Q: The target is a response regulator receiver protein from Chloroflexota: MSRPKILIVDDNPVALSLMRDTLELEESYEVLTTSDPREVLQLCREQLPDLVLMDLQMPKMDGYEVTRRLKADARTRDIPVVALTASRLSVEDMGRAMEAGCAGYLQKPVPRSLLLEAVQRYLRRQTTR

The starting binder is a nanobody, numbered sequentially: QVQLVESGGGLVQAGGSLRLSCAASGFTFVIDIMAWYRQAPGKEREWVAAIQVILDTTKYADSVKGRFTISRDNAKNTVYLQMNSLKPEDTAVYYCYVNSRGHYWGQGTQVTVSA

Predicted starting complex, target first:
């Protein structure tokens, strides 16, 4: 059976490595990573991950815009996007994440147990039709 | 069809309390987030409180933290906002928001806090 596929988008290589290693150690997931937000839409269209963990605050293209593009594309709009935030969000930033279409948010640094729990729960999320 | 029905708004003196309710029905996809926003005259709509339904966790805007409590009735698909220690600055139209593979907004309920 195929493993659920998780895409992690973060421009911090240490954070990427830690999250990838944590998820791969479970031996239950196929993990994809990118540090370049410009690649995300194409990766999602080609690889069709089951979940995206998205750093919203990246210098080249913000994660809010990437999320909006994913939600506007019929091939990728149903993929849940969980935001990763590096700081306490202002009211505007939290609203921006929700309005971009994020299904949830996690504050970095994300403890190992919370990362595993969130991934499991968002992968079990389902349409009842 | 999707419906969001808000209730509980009204006029209250500063220091008072109100409880807003939003009954959600007709959703065919999992509900990811339930939240309250507000919009005061002449201002942009702002987020107030949210529940991440999948993780069962809550978050609050700094301006309401400690005074407002968001909660959900799992059996009724209803989200609440308990608003205590109300201030004139809380005067706004309050909107229920749901994310379920799309954005859904209620029509709003007026909250007016007099000095």

A: Every structure and binding outcome here is a prediction, with no measurement behind it.

Q: The first step swaps F29Y and R101F in the binder. F29 in CDR1 has no steady contact, while R101 in CDR3 forms a salt bridge with target D78 and lies near the like-charged target R125. Does this compromise predicted binding relative to the starting design, our reference?

A: Yes, severely, and no reliable pose emerges. Losing the salt bridge may matter, but the two swaps cannot be separated.

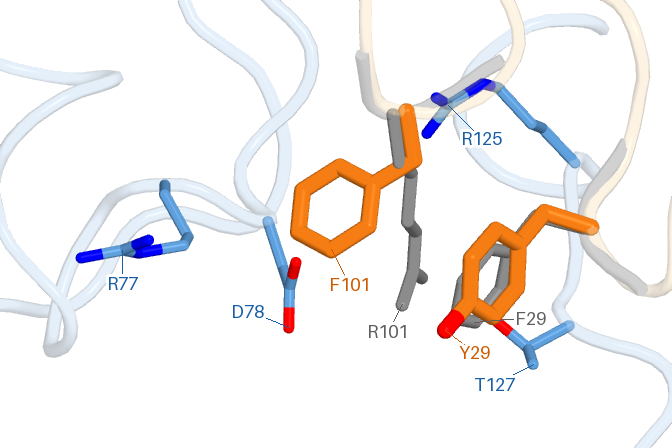
Binder swaps R101F and F29Y are overlaid on the earlier pose near target D78 and R125, with old side chains gray, new ones orange and target residues blue. In every panel, a dashed line is a polar contact in that particular model; the description keeps to bonds found in a majority of the models.

Q: Does R101W alone, replacing that same partner of target D78, leave the target bound more firmly in the model?

A: No, far less firmly, with no dependable placement. Tryptophan may be too bulky here, and it gives up the charge pairing.

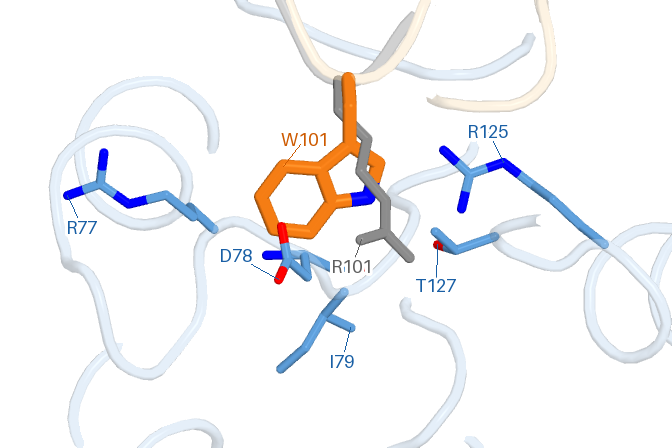
Binder R101W is overlaid on the earlier pose near target D78 and R125.

Q: In CDR2, binder A50 touches target M98, while binder Q52 lies against target G104 and Y105 and hydrogen-bonds to the Y105 backbone. Should I expect A50I with Q52D to leave binding intact, or change it?

A: Expect a large change for the worse, with the binder's position uncertain. Isoleucine could crowd M98, and aspartate is shorter than glutamine and cannot donate a side-chain hydrogen bond. Either could be responsible.

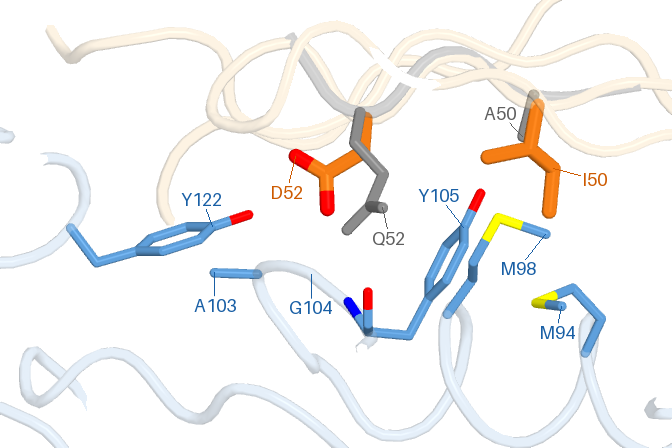
Binder Q52D and A50I are overlaid on the earlier pose near target M98, G104 and Y105.

Q: Binder D32 in CDR1 touches target A103 and forms a salt bridge with target R125. Binder Y97 in CDR3 touches target M98 and hydrogen-bonds to its backbone. Tell me plainly whether D32F with Y97D helps or harms predicted binding.

A: It harms it greatly, leaving no trustworthy pose. Phenylalanine cannot pair with arginine's charge, and aspartate probably cannot reach where the tyrosine did.

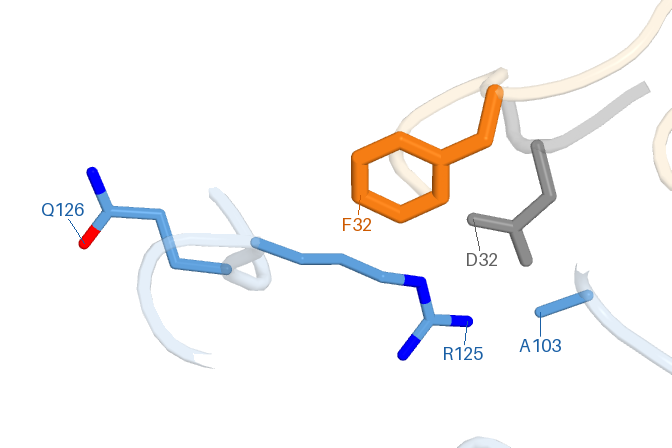
Binder D32F is overlaid on the earlier pose near target A103 and R125.

Q: Does Q52A alone, trimming the side chain that meets target G104 and Y105, compromise predicted binding?

A: Yes, badly, and the complex is no longer well defined. Alanine offers neither the hydrogen bond nor much surface, which suggests this position needs to reach the target's strand.

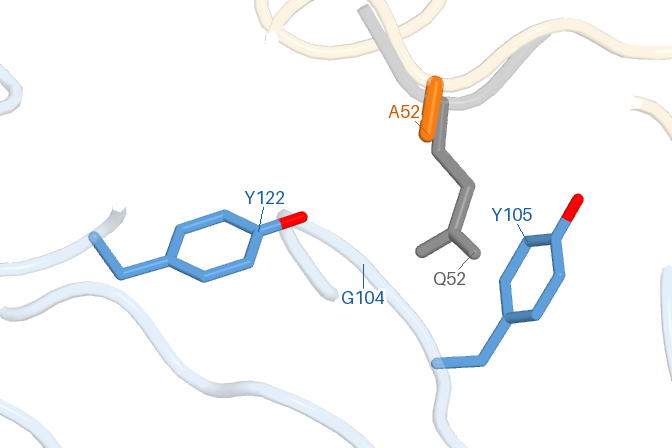
Binder Q52A is overlaid on the earlier pose near target G104, Y105 and Y122.

Q: I'm curious about A50L with Q52Y, enlarging the binder residues beside target M98 and Y105. Is the target predicted to be held more firmly?

A: No, much less firmly, without a credible pose. Two larger neighbors may overfill the space, though that does not show that either is too large alone.

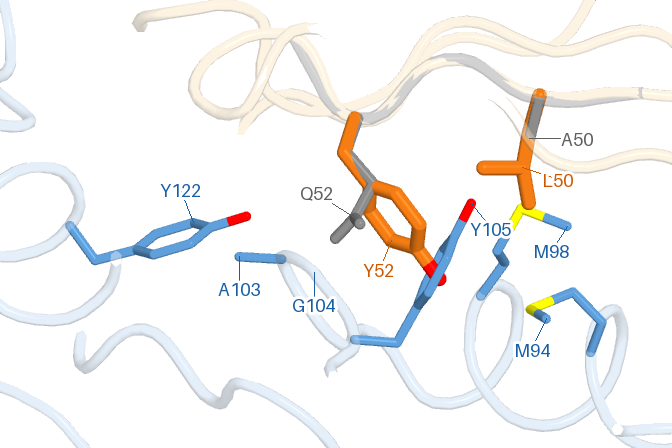
Binder Q52Y and A50L are overlaid on the earlier pose near target M98, G104 and Y105.

Q: Binder V30 in CDR1 rests against target R125. Should I expect V30T to leave binding intact, or change it?

A: The predicted change is for the better, so T30 enters the reference. It still touches R125, and the contacts show no clear cause. Threonine keeps valine's branched shape while adding a hydroxyl, which may suit this polar loop.

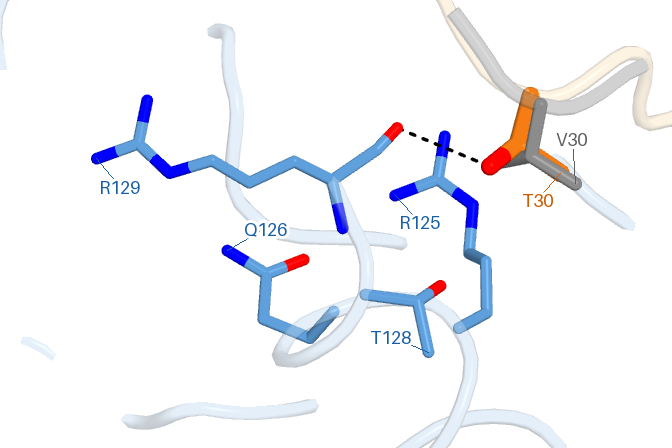
Binder V30T is shown near target R125 and Q126.

Q: Binder D32 pairs with target R125 and touches target A103, and its neighbor I33 touches target M98 and A103. Do D32I and I33L help or harm predicted binding?

A: They harm it greatly. I32 meets target A103 and Y122, L33 meets target M98 and Y105, and binder W105 gains contact with target E99. However, the salt bridge disappears, as do hydrogen bonds from binder Y37 and H103 to E99. The new nonpolar contacts apparently cannot repay those losses.

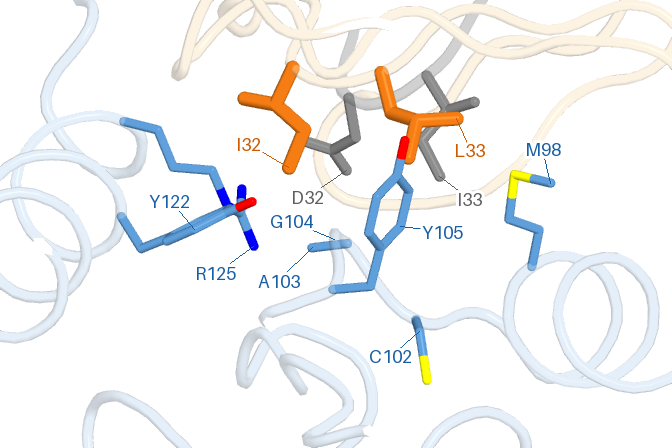
Binder I33L and D32I are shown near target M98, A103, Y105 and Y122.

Q: Do D32N and Q52N, altering the binder's partners for target R125 and the Y105 backbone, compromise predicted binding?

A: Yes, heavily, with no convincing pose. Both swaps look mild, but one removes a charge and the other shortens an amide's reach, and either may break a useful bond.

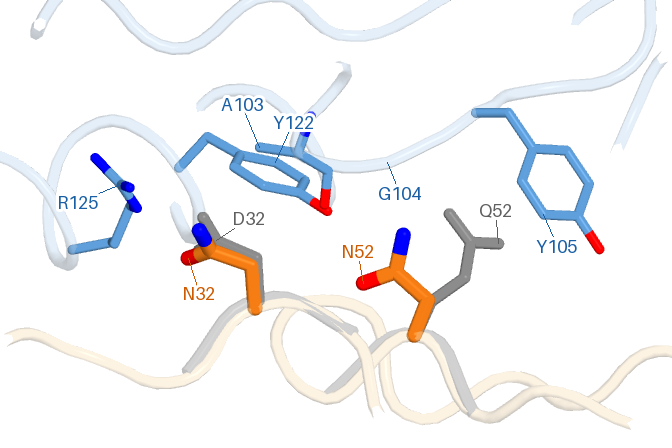
Binder Q52N and D32N are overlaid on the earlier pose near target Y105 and R125.

Q: What about Q52D with R101S, where the old residues bond to target Y105 and D78? Is the modelled grip firmer than the reference's?

A: No, it is far weaker, and the placement is unreliable. Both side chains get shorter, so both contacts may be lost.

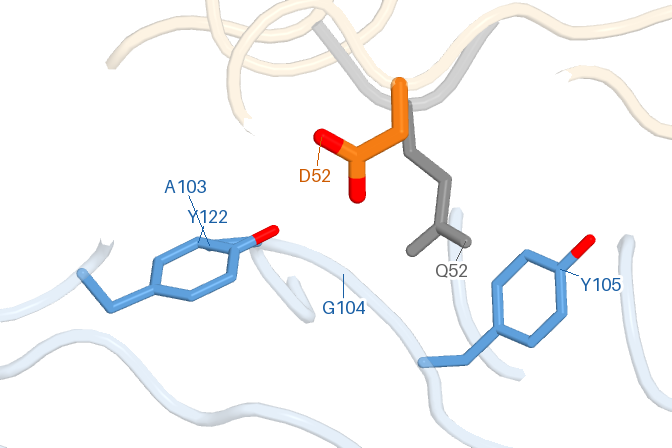
Binder Q52D is overlaid on the earlier pose near target G104 and Y105.

Q: Binder F29 has no steady partner, and Q52 bonds to the target Y105 backbone. Should I expect F29Y with Q52D to change binding?

A: Expect it to be much worse, again without a settled pose. Every pairing with Q52D has fared poorly, which casts suspicion on aspartate there, although it is never tested alone.

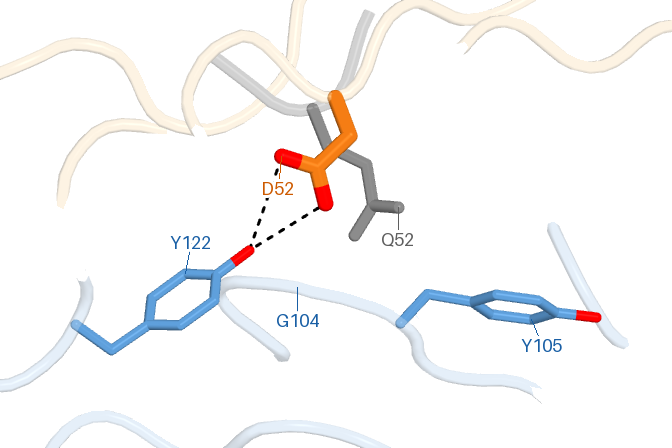
Binder Q52D is shown near target G104, Y105 and Y122.

Q: Binder T30 touches target R125, and binder R101 pairs with target D78. Tell me plainly whether T30S with R101Y helps or harms predicted binding.

A: It harms it, though less drastically than the earlier losses. S30 only grazes R125, Y101 lies against D78 and R125 without a salt bridge, and binder Y37 loses its hydrogen bond to target E99. The missing methyl group or the missing charge could contribute.

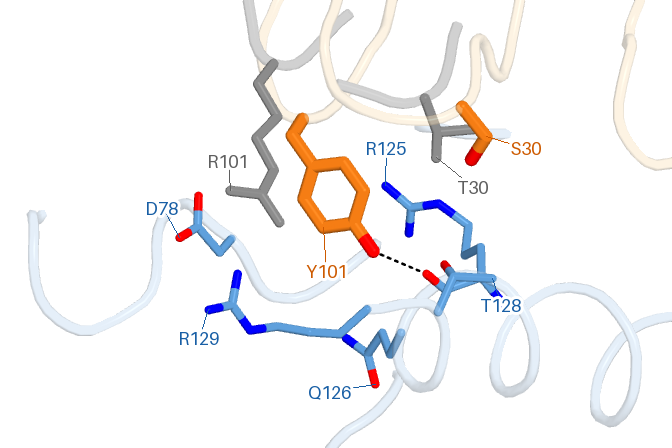
Binder R101Y and T30S are shown near target D78 and R125.

Q: Do Q52W and R101H, replacing the binder's links to the target Y105 backbone and D78, compromise predicted binding?

A: No, it's an improvement, and both join the reference. W52 gives up the backbone hydrogen bond but spreads across target M94, A97, M98 and C102 through Y105. H101 touches target R77 and D78, hydrogen-bonding to D78 and, through its own backbone, to R77.

Elsewhere, binder F29 reaches target T127, and binder W47 and K59 gain hydrogen bonds to target V91 and Y105, while binder I33 leaves target A103. Tryptophan's broad nonpolar contact may replace the lost bond, and histidine may ease repulsion from target R125. Neither swap can take sole credit.

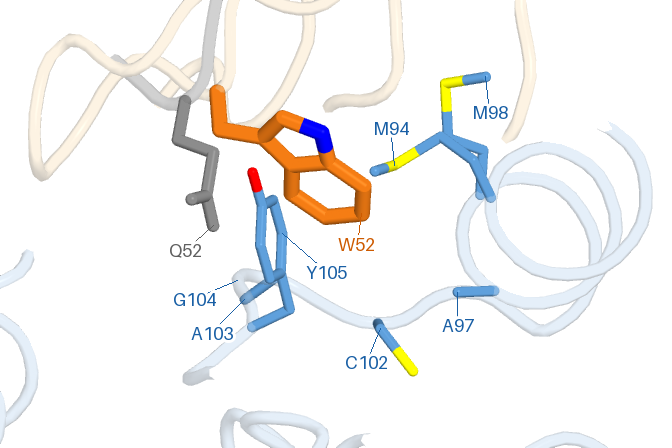
Binder Q52W is shown near target M94, M98, G104 and Y105.

Q: Binder I33 touches target M98, which binder A35 only brushes. Would I33F with A35Y hold the target more firmly in the model?

A: No, far less firmly, and no pose is dependable. With W52 already against M98, two more rings probably crowd the site.

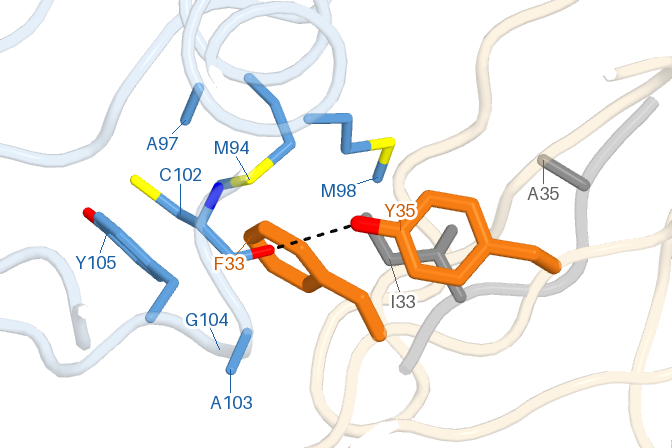
Binder I33F and A35Y are shown near target M94, M98 and A103.

Q: Binder I54 in CDR2 touches target R121 and Y122, and its backbone hydrogen-bonds to R121. Binder Y97 bonds to the target M98 backbone. Should I expect I54Q with Y97W to leave binding intact?

A: Expect a sharp change for the worse, with the arrangement unresolved. Glutamine may fit the nonpolar contact poorly, and tryptophan lacks tyrosine's hydroxyl. Their separate effects are unknown.

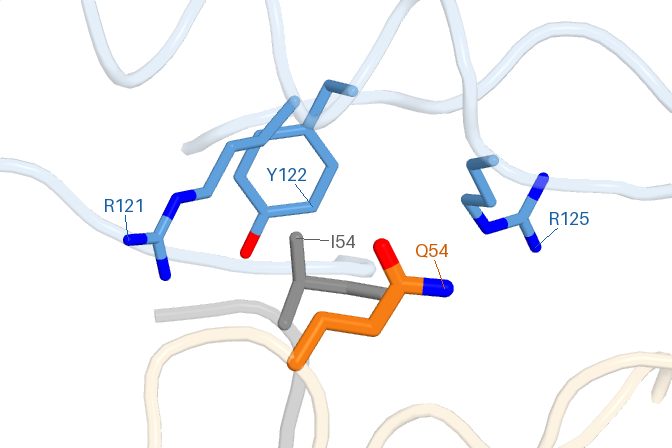
Binder I54Q is overlaid on the earlier pose near target R121, Y122 and R125.

Q: Binder W52 covers the patch around target M98 and Y105, and binder H103 in CDR3 touches target E99 and bonds to its backbone. Does W52Q with H103I help or harm predicted binding?

A: It helps, and this becomes the reference. Q52 regains its bond to the Y105 backbone and adds one to target Y122. I103 lies against target E99 and G101, without histidine's bond. Binder D32 adds contact with target R125, and binder I33 with target A103 and Y105. The hydrogen bonds gained by binder W47 and K59 go, as does H101's contact with target R77.

Restored polar bonding and a snug isoleucine may both contribute. Position 52 seems to allow either a bonding amide or a broad tryptophan ring.

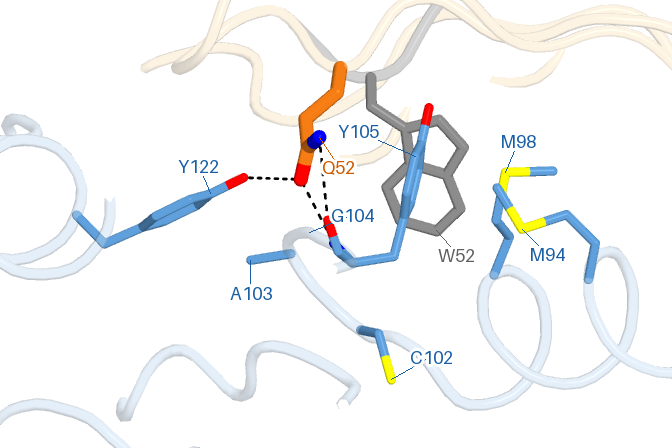
Binder W52Q is shown near target G104, Y105 and Y122.

Q: Which design is best overall?

A: That last reference, carrying V30T, R101H and H103I, has a confidently modelled interface and is predicted to bind far better than the start: QVQLVESGGGLVQAGGSLRLSCAASGFTFTIDIMAWYRQAPGKEREWVAAIQVILDTTKYADSVKGRFTISRDNAKNTVYLQMNSLKPEDTAVYYCYVNSHGIYWGQGTQVTVSA

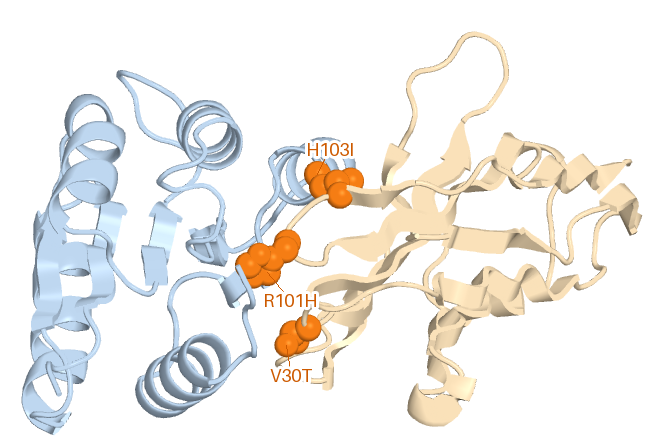
The whole final complex shows the target in pale blue, the binder in pale orange and side chains differing from the start as orange spheres.

Q: What does this target want from a binder?

A: The predictions favor a nonpolar center with well-placed polar bonds around it. Binder I33, A35, Y37, W47, A50 and Y97 surround target M98, with W47 extending to target V91 and M94. Binder I54 and L55 cover target Y122. Several of these are never varied, so their role rests on modelled contacts.

Around that center, the predictions favor binder D32 and T30 beside target R125, Y97 bonding to the target M98 backbone, and glutamine or tryptophan at binder position 52. Histidine suits binder position 101, where it finally bonds to R125, so the original salt bridge to target D78 appears dispensable. Isoleucine fits binder position 103, beside target E99.

They disfavor shortening binder residue 52, removing the charge at 32, putting tryptophan at 101 and enlarging pairs of residues around target M98. Only V30T, Q52A and R101W are tested alone, so the other lessons come from combinations and are less certain.